The target is a DUF4440 domain-containing protein from Bacteroidota: MKKLYNTLLFFCFSLGIITAQEKLSDINKSEILEVFNQQELAWNRGDIPAFMEGYWKSEDLAFSGSSGAVFGWEATKERYLKSYPDTTAMGKLTFEVIKLQQVKDGVAQMIGSFYLKRTIGDLSGYFTLVWRKFDGQWVIISDHTSSAN

The starting binder is an antibody Fv with a heavy and a light chain: VH: DVQLQESGPSLVKPSQTLSLTCSVTGDSITSGEWSWIRKFPGNRLEYMGYVDSGGDTYYNPSLKSRISITRDTSKNQYYLDLNSVTTEDTATYYCANPTFGYWGQGTLVTVSA VL: DIVLTQSPATLSVTPGNSVSLSCRASQSVDFQLHWYQQKSHESPRLLIKFIMFLMSGIPSRFSGSGSGTDFTLSINSVETEDFGMYFCQQRDMLPYTFGGGTKLEIK

Co-folded model of the target and the binder:
């Protein structure tokens, strides 16, 4: 009787331990923003291969947008190369970061917008990015981008 | 290609309303936040407020109920009204969209009897 | 209101040398810290957004760093065209606020 109560009480306390989600550290924010800044710079010099270095080099990378979903780093790179075949199509990219928050240790969510200034017609939209830290390096593991009308 | 240009009086008497116009070309004021910012003698910058893409406004509480920001989307213009001015409202007034780094050239408004 | 304190108020430098300008916030401004340049008789010019994102057309000798409450604008090998006023701005909390500025001047 007394042993059973102590066991049940301990089990209930274990189930009741819910740790508060820690805020994304300033160091982690800075590291993510640095990777993202390098992507913007790479795009603006016409360097899609360098832009792709911000993405997870894995078959499990998820990219989705108005044309559907693509999985894998190589497939995502090919989609960018086909959609943006030259610097006229790429235009000049401006990112806005709206929100950057921790989902769990080593995983963050970014909400933002993009603007492409192009002589052939401007593009803009919003994105949700999931970032994950692998071996000290932050990369995008999931990218959903929608176009504004 | 985006240009902002302030226009209005350069001299306003105390207790009157300061009224300025910002004319925008190269972009639509129905997109983004369109702000008024002023620079006092001595290089102090003050954010006054904005009108956003939906026509909603924000006003700096330091200006209390003296400020009004409005727009005319058919003219692609937005406006500043600052009521009951004093000599302390003497400043260079800028219209701006800070998100994209667009600023007008600024207009000096002197409040003096 | 969030107070941004810039130091030094005036920084004298010989062209070719490097400098760092400080901006300190009275509370965290997250990543919403931006840098402007203003030359005499000109409007402010946005140099850097979100701490470190260099605006198009700004020379790579400009860079930004920092986090939370402490931020730095660095200019590597200052050129004569860089002299003028530099302001930081926060856009984390309304009303948006500016620092008091740092004047960058020759010698």
């Amino acid at each position: 009787m007394k042993k059973l109560y102590n066991t049940l009480l301990f089990f209930c306390f274990s189930l009741g331990i819910i740790t508060a989600q820690e805020k994304l550290s300033d160091i982690n924010k800075s590291e993510i923003l640095e990777v993202f800044n390098q992507q913007e710079l790479a795009w603006n010099r016409g360097d899609i291969p360098a832009f792709m270095e911000g993405y997870w080099k894995s078959e499990d990378l998820a990219f989705s947008g108005s044309s559907g979903a693509v999985f894998g780093w190589e497939a995502t790179k090919e989609r960018y190369l086909k959609s943006y075949p030259d610097t006229t199509a790429m235009g000049k990219l401006t990112f806005e970061v709206i929100k950057l928050q921790q989902v769990k240790d080593g995983v963050a969510q970014m909400i933002g917008s993009f603007y492409l200034k192009r002589t052939i017609g401007d593009l803009s939209g919003y994105f949700t990015l999931v970032w994950r830290k692998f071996d000290g390096q932050w990369v995008i593991i999931s990218d959903h981008t929608s176009s504004a009308n | 290609d985006v240009q902002l240009q302030e226009s209005g009086p350069s001299l306003v008497k105390p207790s009157q309303t300061l009224s300025l116009t910002c004319s925008v070309t190269g972009d639509s004021i129905t997109s983004g936040e369109w702000s008024w910012i002023r620079k006092f003698p001595g290089n102090r910058l003050e954010y006054m407020g904005y009108v956003d893409s939906g026509g909603d406004t924000y006003y700096n509480p330091s200006l209390k109920s003296r400020i009004s920001i409005t727009r005319d989307t058919s003219k692609n213009q937005y406006y500043l009204d600052l009521n009951s001015v004093t000599t302390e409202d003497t400043a260079t007034y800028y219209c701006a969209n800070p998100t994209f780094g667009y600023w007008g050239q600024g207009t000096l408004v002197t409040v003096s009897a | 209101d969030i107070v941004l304190t810039q130091s030094p108020a005036t920084l004298s430098v010989t062209p070719g040398n490097s400098v760092s300008l400080s901006c300190r916030a009275s509370q965290s401004v997250d990543f919403q810290l931006h840098w402007y340049q203003q030359k005499s008789h000109e409007s402010p010019r946005l140099l850097i957004k979100f701490i470190m994102f260099l605006m198009s057309g700004i020379p790579s000798r400009f860079s930004g760093s920092g986090s939370g409450t402490d931020f730095t604008l660095s200019i590597n090998s200052v050129e004569t065209e860089d002299f003028g006023m530099y302001f930081c701005q926060q856009r984390d909390m309304l009303p948006y606020t500016f620092g008091g500025g740092t004047k960058l001047e020759i010698k």

The site spans a helical stretch of the target, including K29, L33 and N37, and neighbouring strands, including F95, E96 and V97. At the start, light F31, F50, M52 and F53 pack against this surface, light D30 and K49 form salt bridges with it, and heavy T99 rests on target E96. Residues are numbered sequentially along each chain, not by an antibody scheme. Every structure and outcome here is computed, with nothing measured in a lab.

## Variant 1: light F31→L, F50→Y and F53→Y

The predicted verdict on light F31→L, F50→Y and F53→Y is strongly detrimental. In the starting design, light F31 packs against target L33, V97, K99 and L100, light F50 against target E96 and V97, and light F53 against target L33, F36, N37 and F95.

Leucine removes a ring, and each tyrosine adds a hydroxyl that may be costly to bury on this largely nonpolar patch. The variant cannot be placed reliably on the target, however, and no single mutation can be blamed.

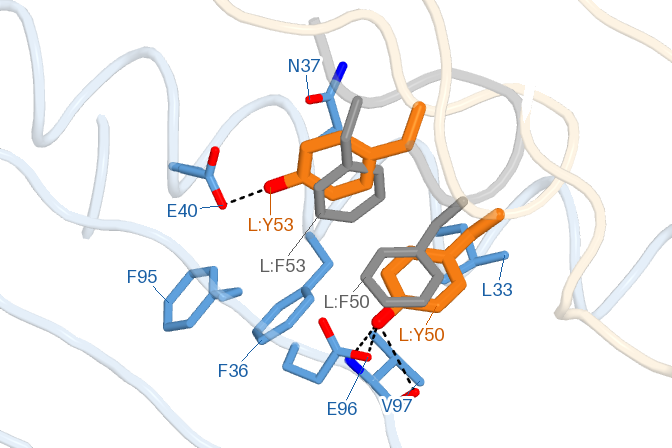
Light F53→Y and F50→Y, with old side chains in gray, new ones in orange, and target L33, F36, N37, E40, F95, E96 and V97 in blue. Only one of the repeated predictions is pictured each time, with dashes for its possible hydrogen bonds; a bond that most other predictions lack is treated as absent in the text.

## Variant 2: heavy E33→S

After heavy E33→S, predicted binding deteriorates. Heavy E33, in CDR-H1, has no consistent contact with the target, and the serine variant yields no dependable complex, so contacts do not explain the loss. The glutamate stays.

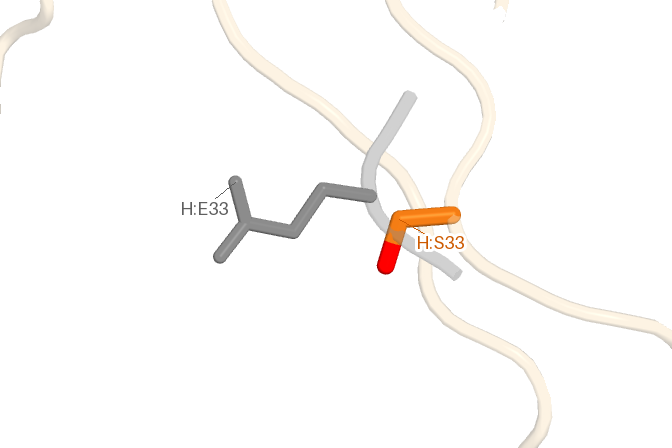
Heavy E33→S, with no target residue near enough to draw.

## Variant 3: light F53→L

If light F53→L is introduced, binding is expected to weaken. This CDR-L2 phenylalanine reaches both the target's helix, at L33, F36 and N37, and its strand, at F95. With leucine, the binder's position becomes uncertain. Since leucine is also hydrophobic, the ring's size and flat shape probably matter. The starting design remains the running best.

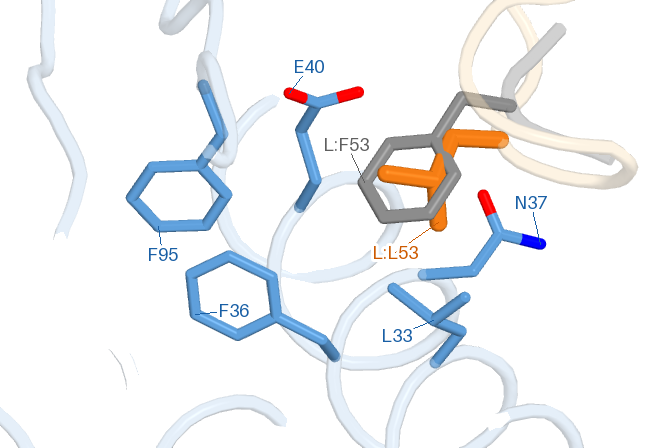
Light F53→L beside target L33, F36, N37, E40 and F95.

## Variant 4: light M55→L

The light M55→L variant is predicted to bind more tightly than the running best. The methionine has no lasting target contact, and the leucine only grazes target L41.

Elsewhere, the backbone of light L54 gains a hydrogen bond to target N37 and light S67 gains one to target D26, while light F31 loses target L100. Leucine, being less flexible, may help indirectly by settling CDR-L2. The mutation is carried forward.

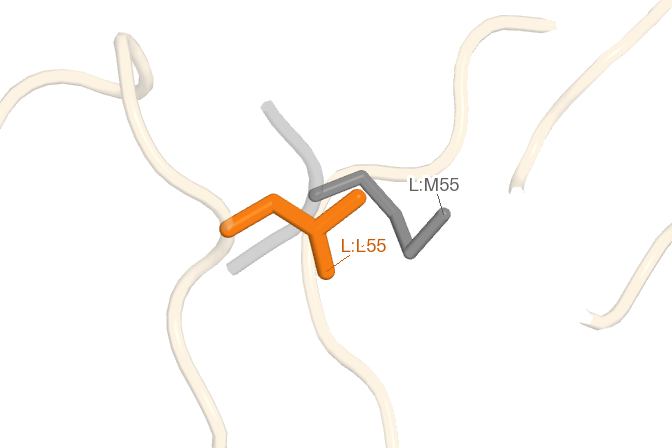
Light M55→L, with no target residue close enough to show.

## Variant 5: heavy T99→I and F100→R

With heavy T99→I and F100→R, modelled association is favored over the running best. In CDR-H3, heavy T99 packs against target E96, whereas isoleucine only brushes target T94 and E96. Heavy F100 lies against target T94 and Y115, and arginine keeps only Y115.

Further away, heavy V2 meets target K117, light F31 regains target L100, and light Q32 hydrogen-bonds to the backbone of target V97. Arginine's flat, charged tip suits an aromatic neighbour, but the gain could come from either mutation. Both are kept.

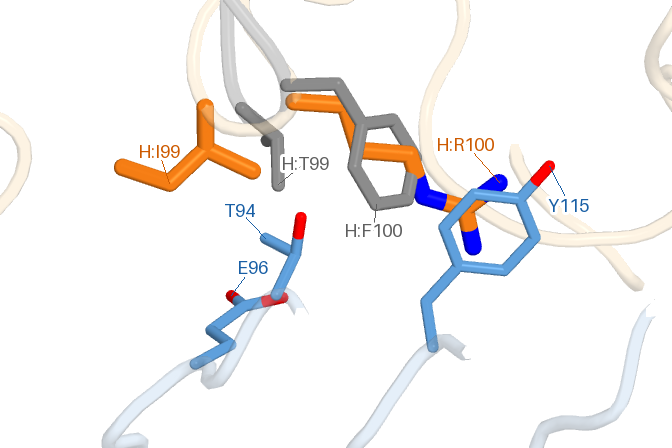
Heavy F100→R and T99→I with target T94, E96 and Y115.

## Variant 6: heavy G26→K, light D30→E and S56→T

Combining heavy G26→K with light D30→E and S56→T reduces computed affinity. Heavy G26 makes a backbone hydrogen bond to target K117; lysine loses it and merely skims target Y115 and D122. Light E30 retains the salt bridge to target K29 and adds one to K23. Light S56 has faint contact with target L41, N44 and K92, while threonine hydrogen-bonds to N44 and packs against K92.

The lost bond, or a positive charge near target K117, may outweigh these additions, though the mutations are not tested separately. None is kept.

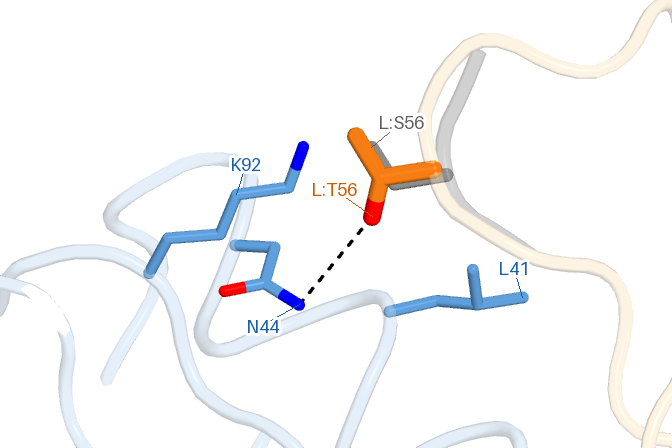
Light S56→T near target L41, N44 and K92.

## Variant 7: heavy I99→V and R100→P

The heavy I99→V and R100→P variant is predicted to be severely detrimental. Heavy I99 sits loosely by target T94 and E96, and heavy R100 lies against target Y115, but no trustworthy arrangement emerges for their replacements. Proline lacks arginine's reach and restricts the backbone, so it could distort CDR-H3. The running best is unchanged.

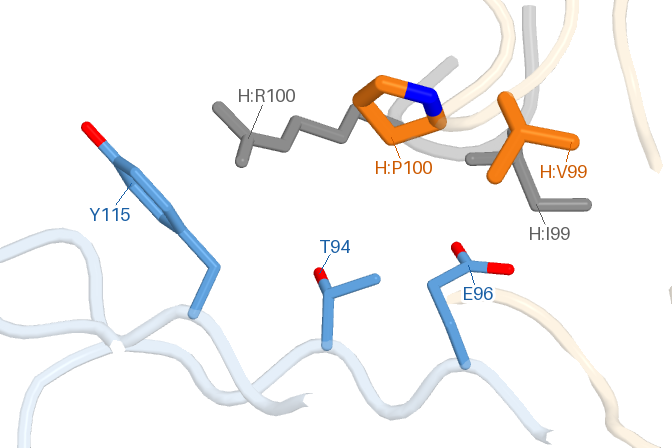
Heavy I99→V and R100→P with target T94, E96 and Y115.

## Variant 8: heavy I99→V and light M52→I

After heavy I99→V and light M52→I, predicted binding improves. Heavy V99 packs against target E96, which the larger isoleucine only brushes. Light I52 covers target L33 and E34 as methionine does, while light F50 gains contact with target L33 and light F53 with target E40.

These compact, branched side chains may let the loops sit closer, though the credit cannot be divided. Both are carried forward. Valine's presence here also points to proline as the likelier problem in variant 7.

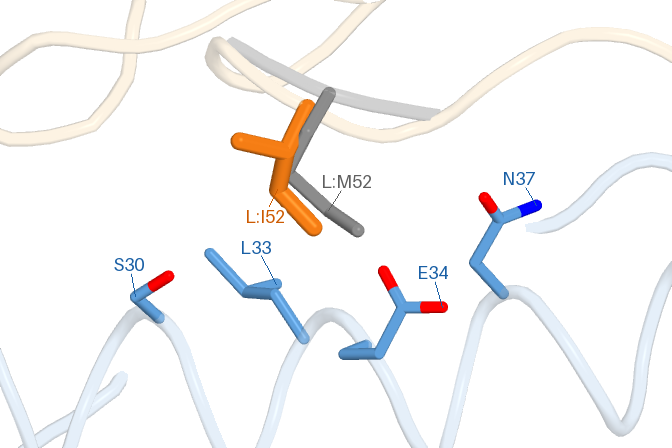
Light M52→I beside target S30, L33, E34 and N37.

## Variant 9: heavy G26→I, light L54→P and S56→G

If heavy G26→I is introduced with light L54→P and S56→G, binding is expected to weaken sharply. Heavy I26 keeps the backbone bond to target K117 and adds packing there, and heavy D27 gains a salt bridge to that lysine.

Light P54, however, loses the backbone bond to target N37, and light G56 gives up serine's contact with target N44. Packing also disappears between heavy V2 and target K117, light F50 and target L33, and light F53 and target E40. Proline has no amide hydrogen to donate and glycine loosens a loop, so a disrupted CDR-L2 is a plausible cause. All three are discarded.

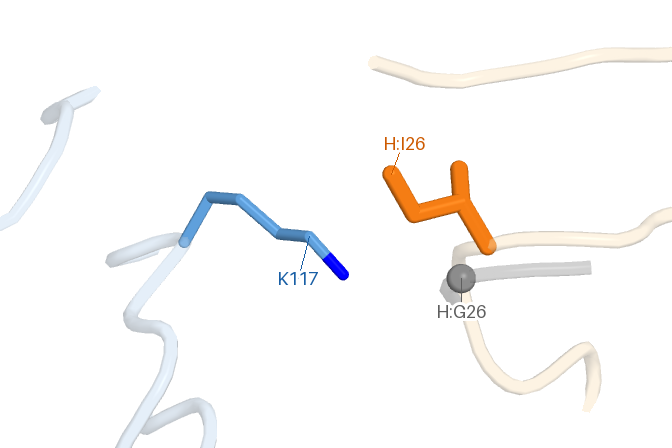
Heavy G26→I next to target K117.

## Variant 10: heavy D27→N, light F31→I and L54→Q

The variant with heavy D27→N, light F31→I and light L54→Q is modelled as binding more tightly than the running best. Heavy N27 preserves the hydrogen bond to target Y115 while removing a negative charge near target D122, which may relieve repulsion.

Light I31 holds target L33 and V97 but trades K99 and L100 for K29. Light Q54 retains the backbone bond to target N37. Although light F50 loses target L33 and light F53 loses target E40, the three mutations advance together, their individual effects unknown.

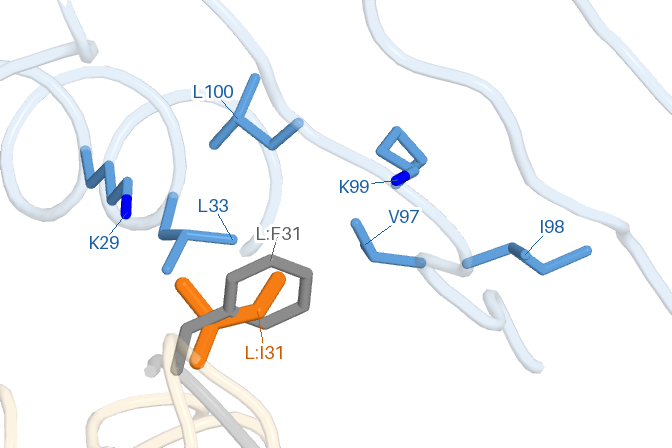
Light F31→I among target K29, L33, V97, I98, K99 and L100.

## Variant 11: heavy G26→L

With heavy G26→L, predicted association is on par with the running best. The glycine now has only glancing contact with target K117 and D122, and leucine just grazes D122. The added hydrophobic bulk apparently finds little to cover, and the mutation is not adopted.

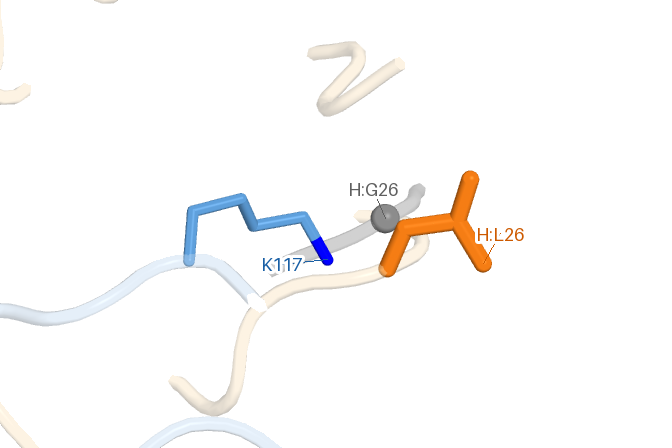
Heavy G26→L near target K117.

## Variant 12: heavy G26→Q and N27→S

Together, heavy G26→Q and N27→S enhance computed affinity. Heavy Q26 restores the backbone bond to target K117, heavy S27 maintains the hydrogen bond to target Y115, and heavy Y102 now packs against that same tyrosine.

Because the restored bond uses the backbone, the pair may work by repositioning CDR-H1. This variant becomes the running best.

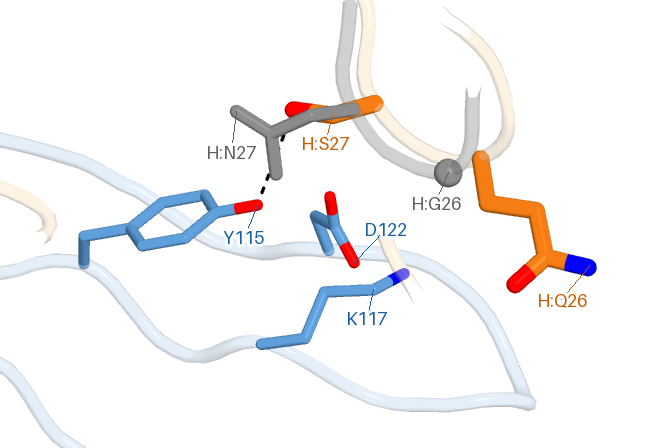
Heavy N27→S and G26→Q with target Y115, K117 and D122.

## Variant 13: light Q54→E

The predicted effect of light Q54→E is inconsequential. The backbone bond to target N37 persists, and light F53 regains target E40 without clear benefit. Leucine, glutamine and glutamate all support this bond while the proline variant loses it, suggesting that the main chain matters most here. Glutamine stays.

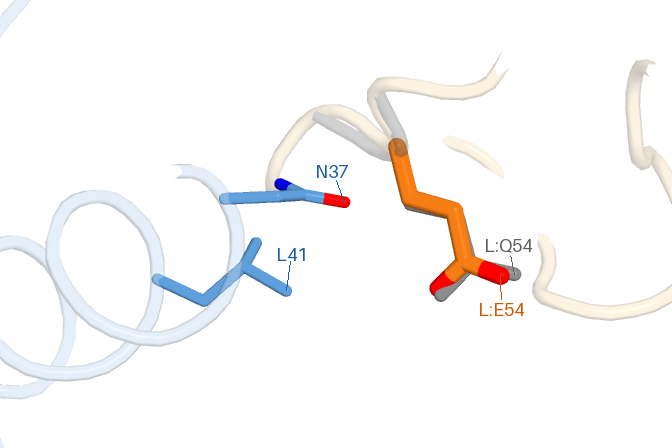
Light Q54→E beside target N37 and L41.

## Variant 14: light I31→Y

After light I31→Y, modelled binding deteriorates. Tyrosine keeps target L33 and V97, exchanges K29 for K99 and L100, and hydrogen-bonds to the target backbone at I98 and K99. These richer contacts do not explain the loss, though burying a hydroxyl may cost more than its bonds repay. Isoleucine stays.

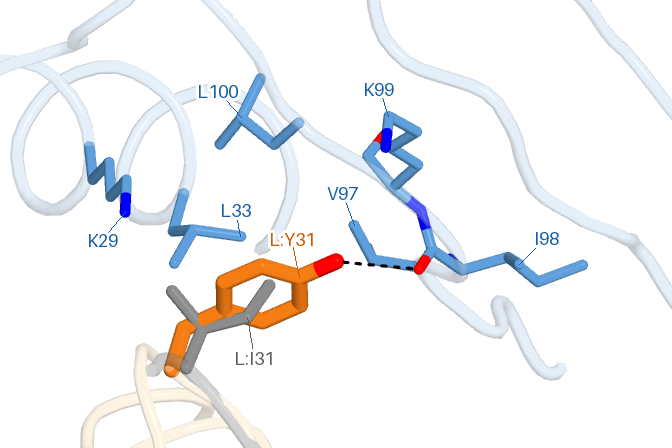
Light I31→Y among target K29, L33, V97, I98, K99 and L100.

## What this target wants

The best design overall is variant 12, predicted to bind far better than the start. It carries heavy G26→Q, D27→S, T99→V and F100→R, with light F31→I, M52→I, L54→Q and M55→L.

Its sequence is: VH: DVQLQESGPSLVKPSQTLSLTCSVTQSSITSGEWSWIRKFPGNRLEYMGYVDSGGDTYYNPSLKSRISITRDTSKNQYYLDLNSVTTEDTATYYCANPVRGYWGQGTLVTVSA VL: DIVLTQSPATLSVTPGNSVSLSCRASQSVDIQLHWYQQKSHESPRLLIKFIIFQLSGIPSRFSGSGSGTDFTLSINSVETEDFGMYFCQQRDMLPYTFGGGTKLEIK

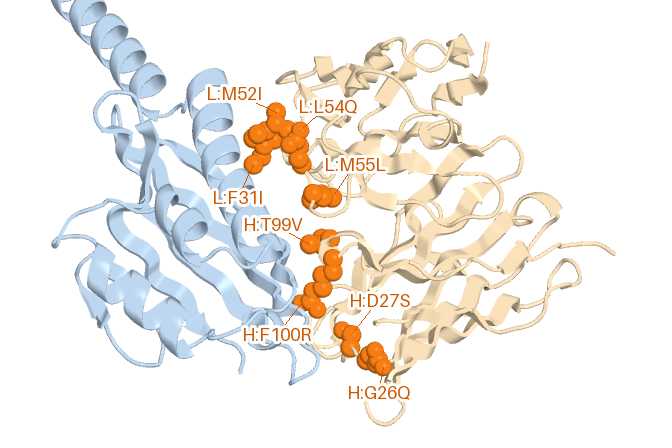
The final complex, with the target in pale blue, the binder in pale orange, and side chains that differ from the start as orange spheres.

The predictions favor a hydrophobic core over target L33, F36 and V97, built from branched light I31 and I52 and aromatic light F50 and F53. Nearby, light position 55 prefers leucine to methionine. Polar contacts surround this core: light D30 and K49 pair with target K29 and E40, light S67 bonds to target D26, light Q32 and K49 bond to the target's strand backbone, and the backbone of light Q54 holds target N37.

On the heavy chain, the favored combination places neutral, polar Q26 and S27 by target K117 and Y115, compact V99 against target E96, and R100 and Y102 against target Y115.

The predictions argue against leucine at light 53, tyrosine at light 31 and serine at heavy 33. With less certainty, since other mutations accompany them, they also disfavor prolines at heavy 100 and light 54.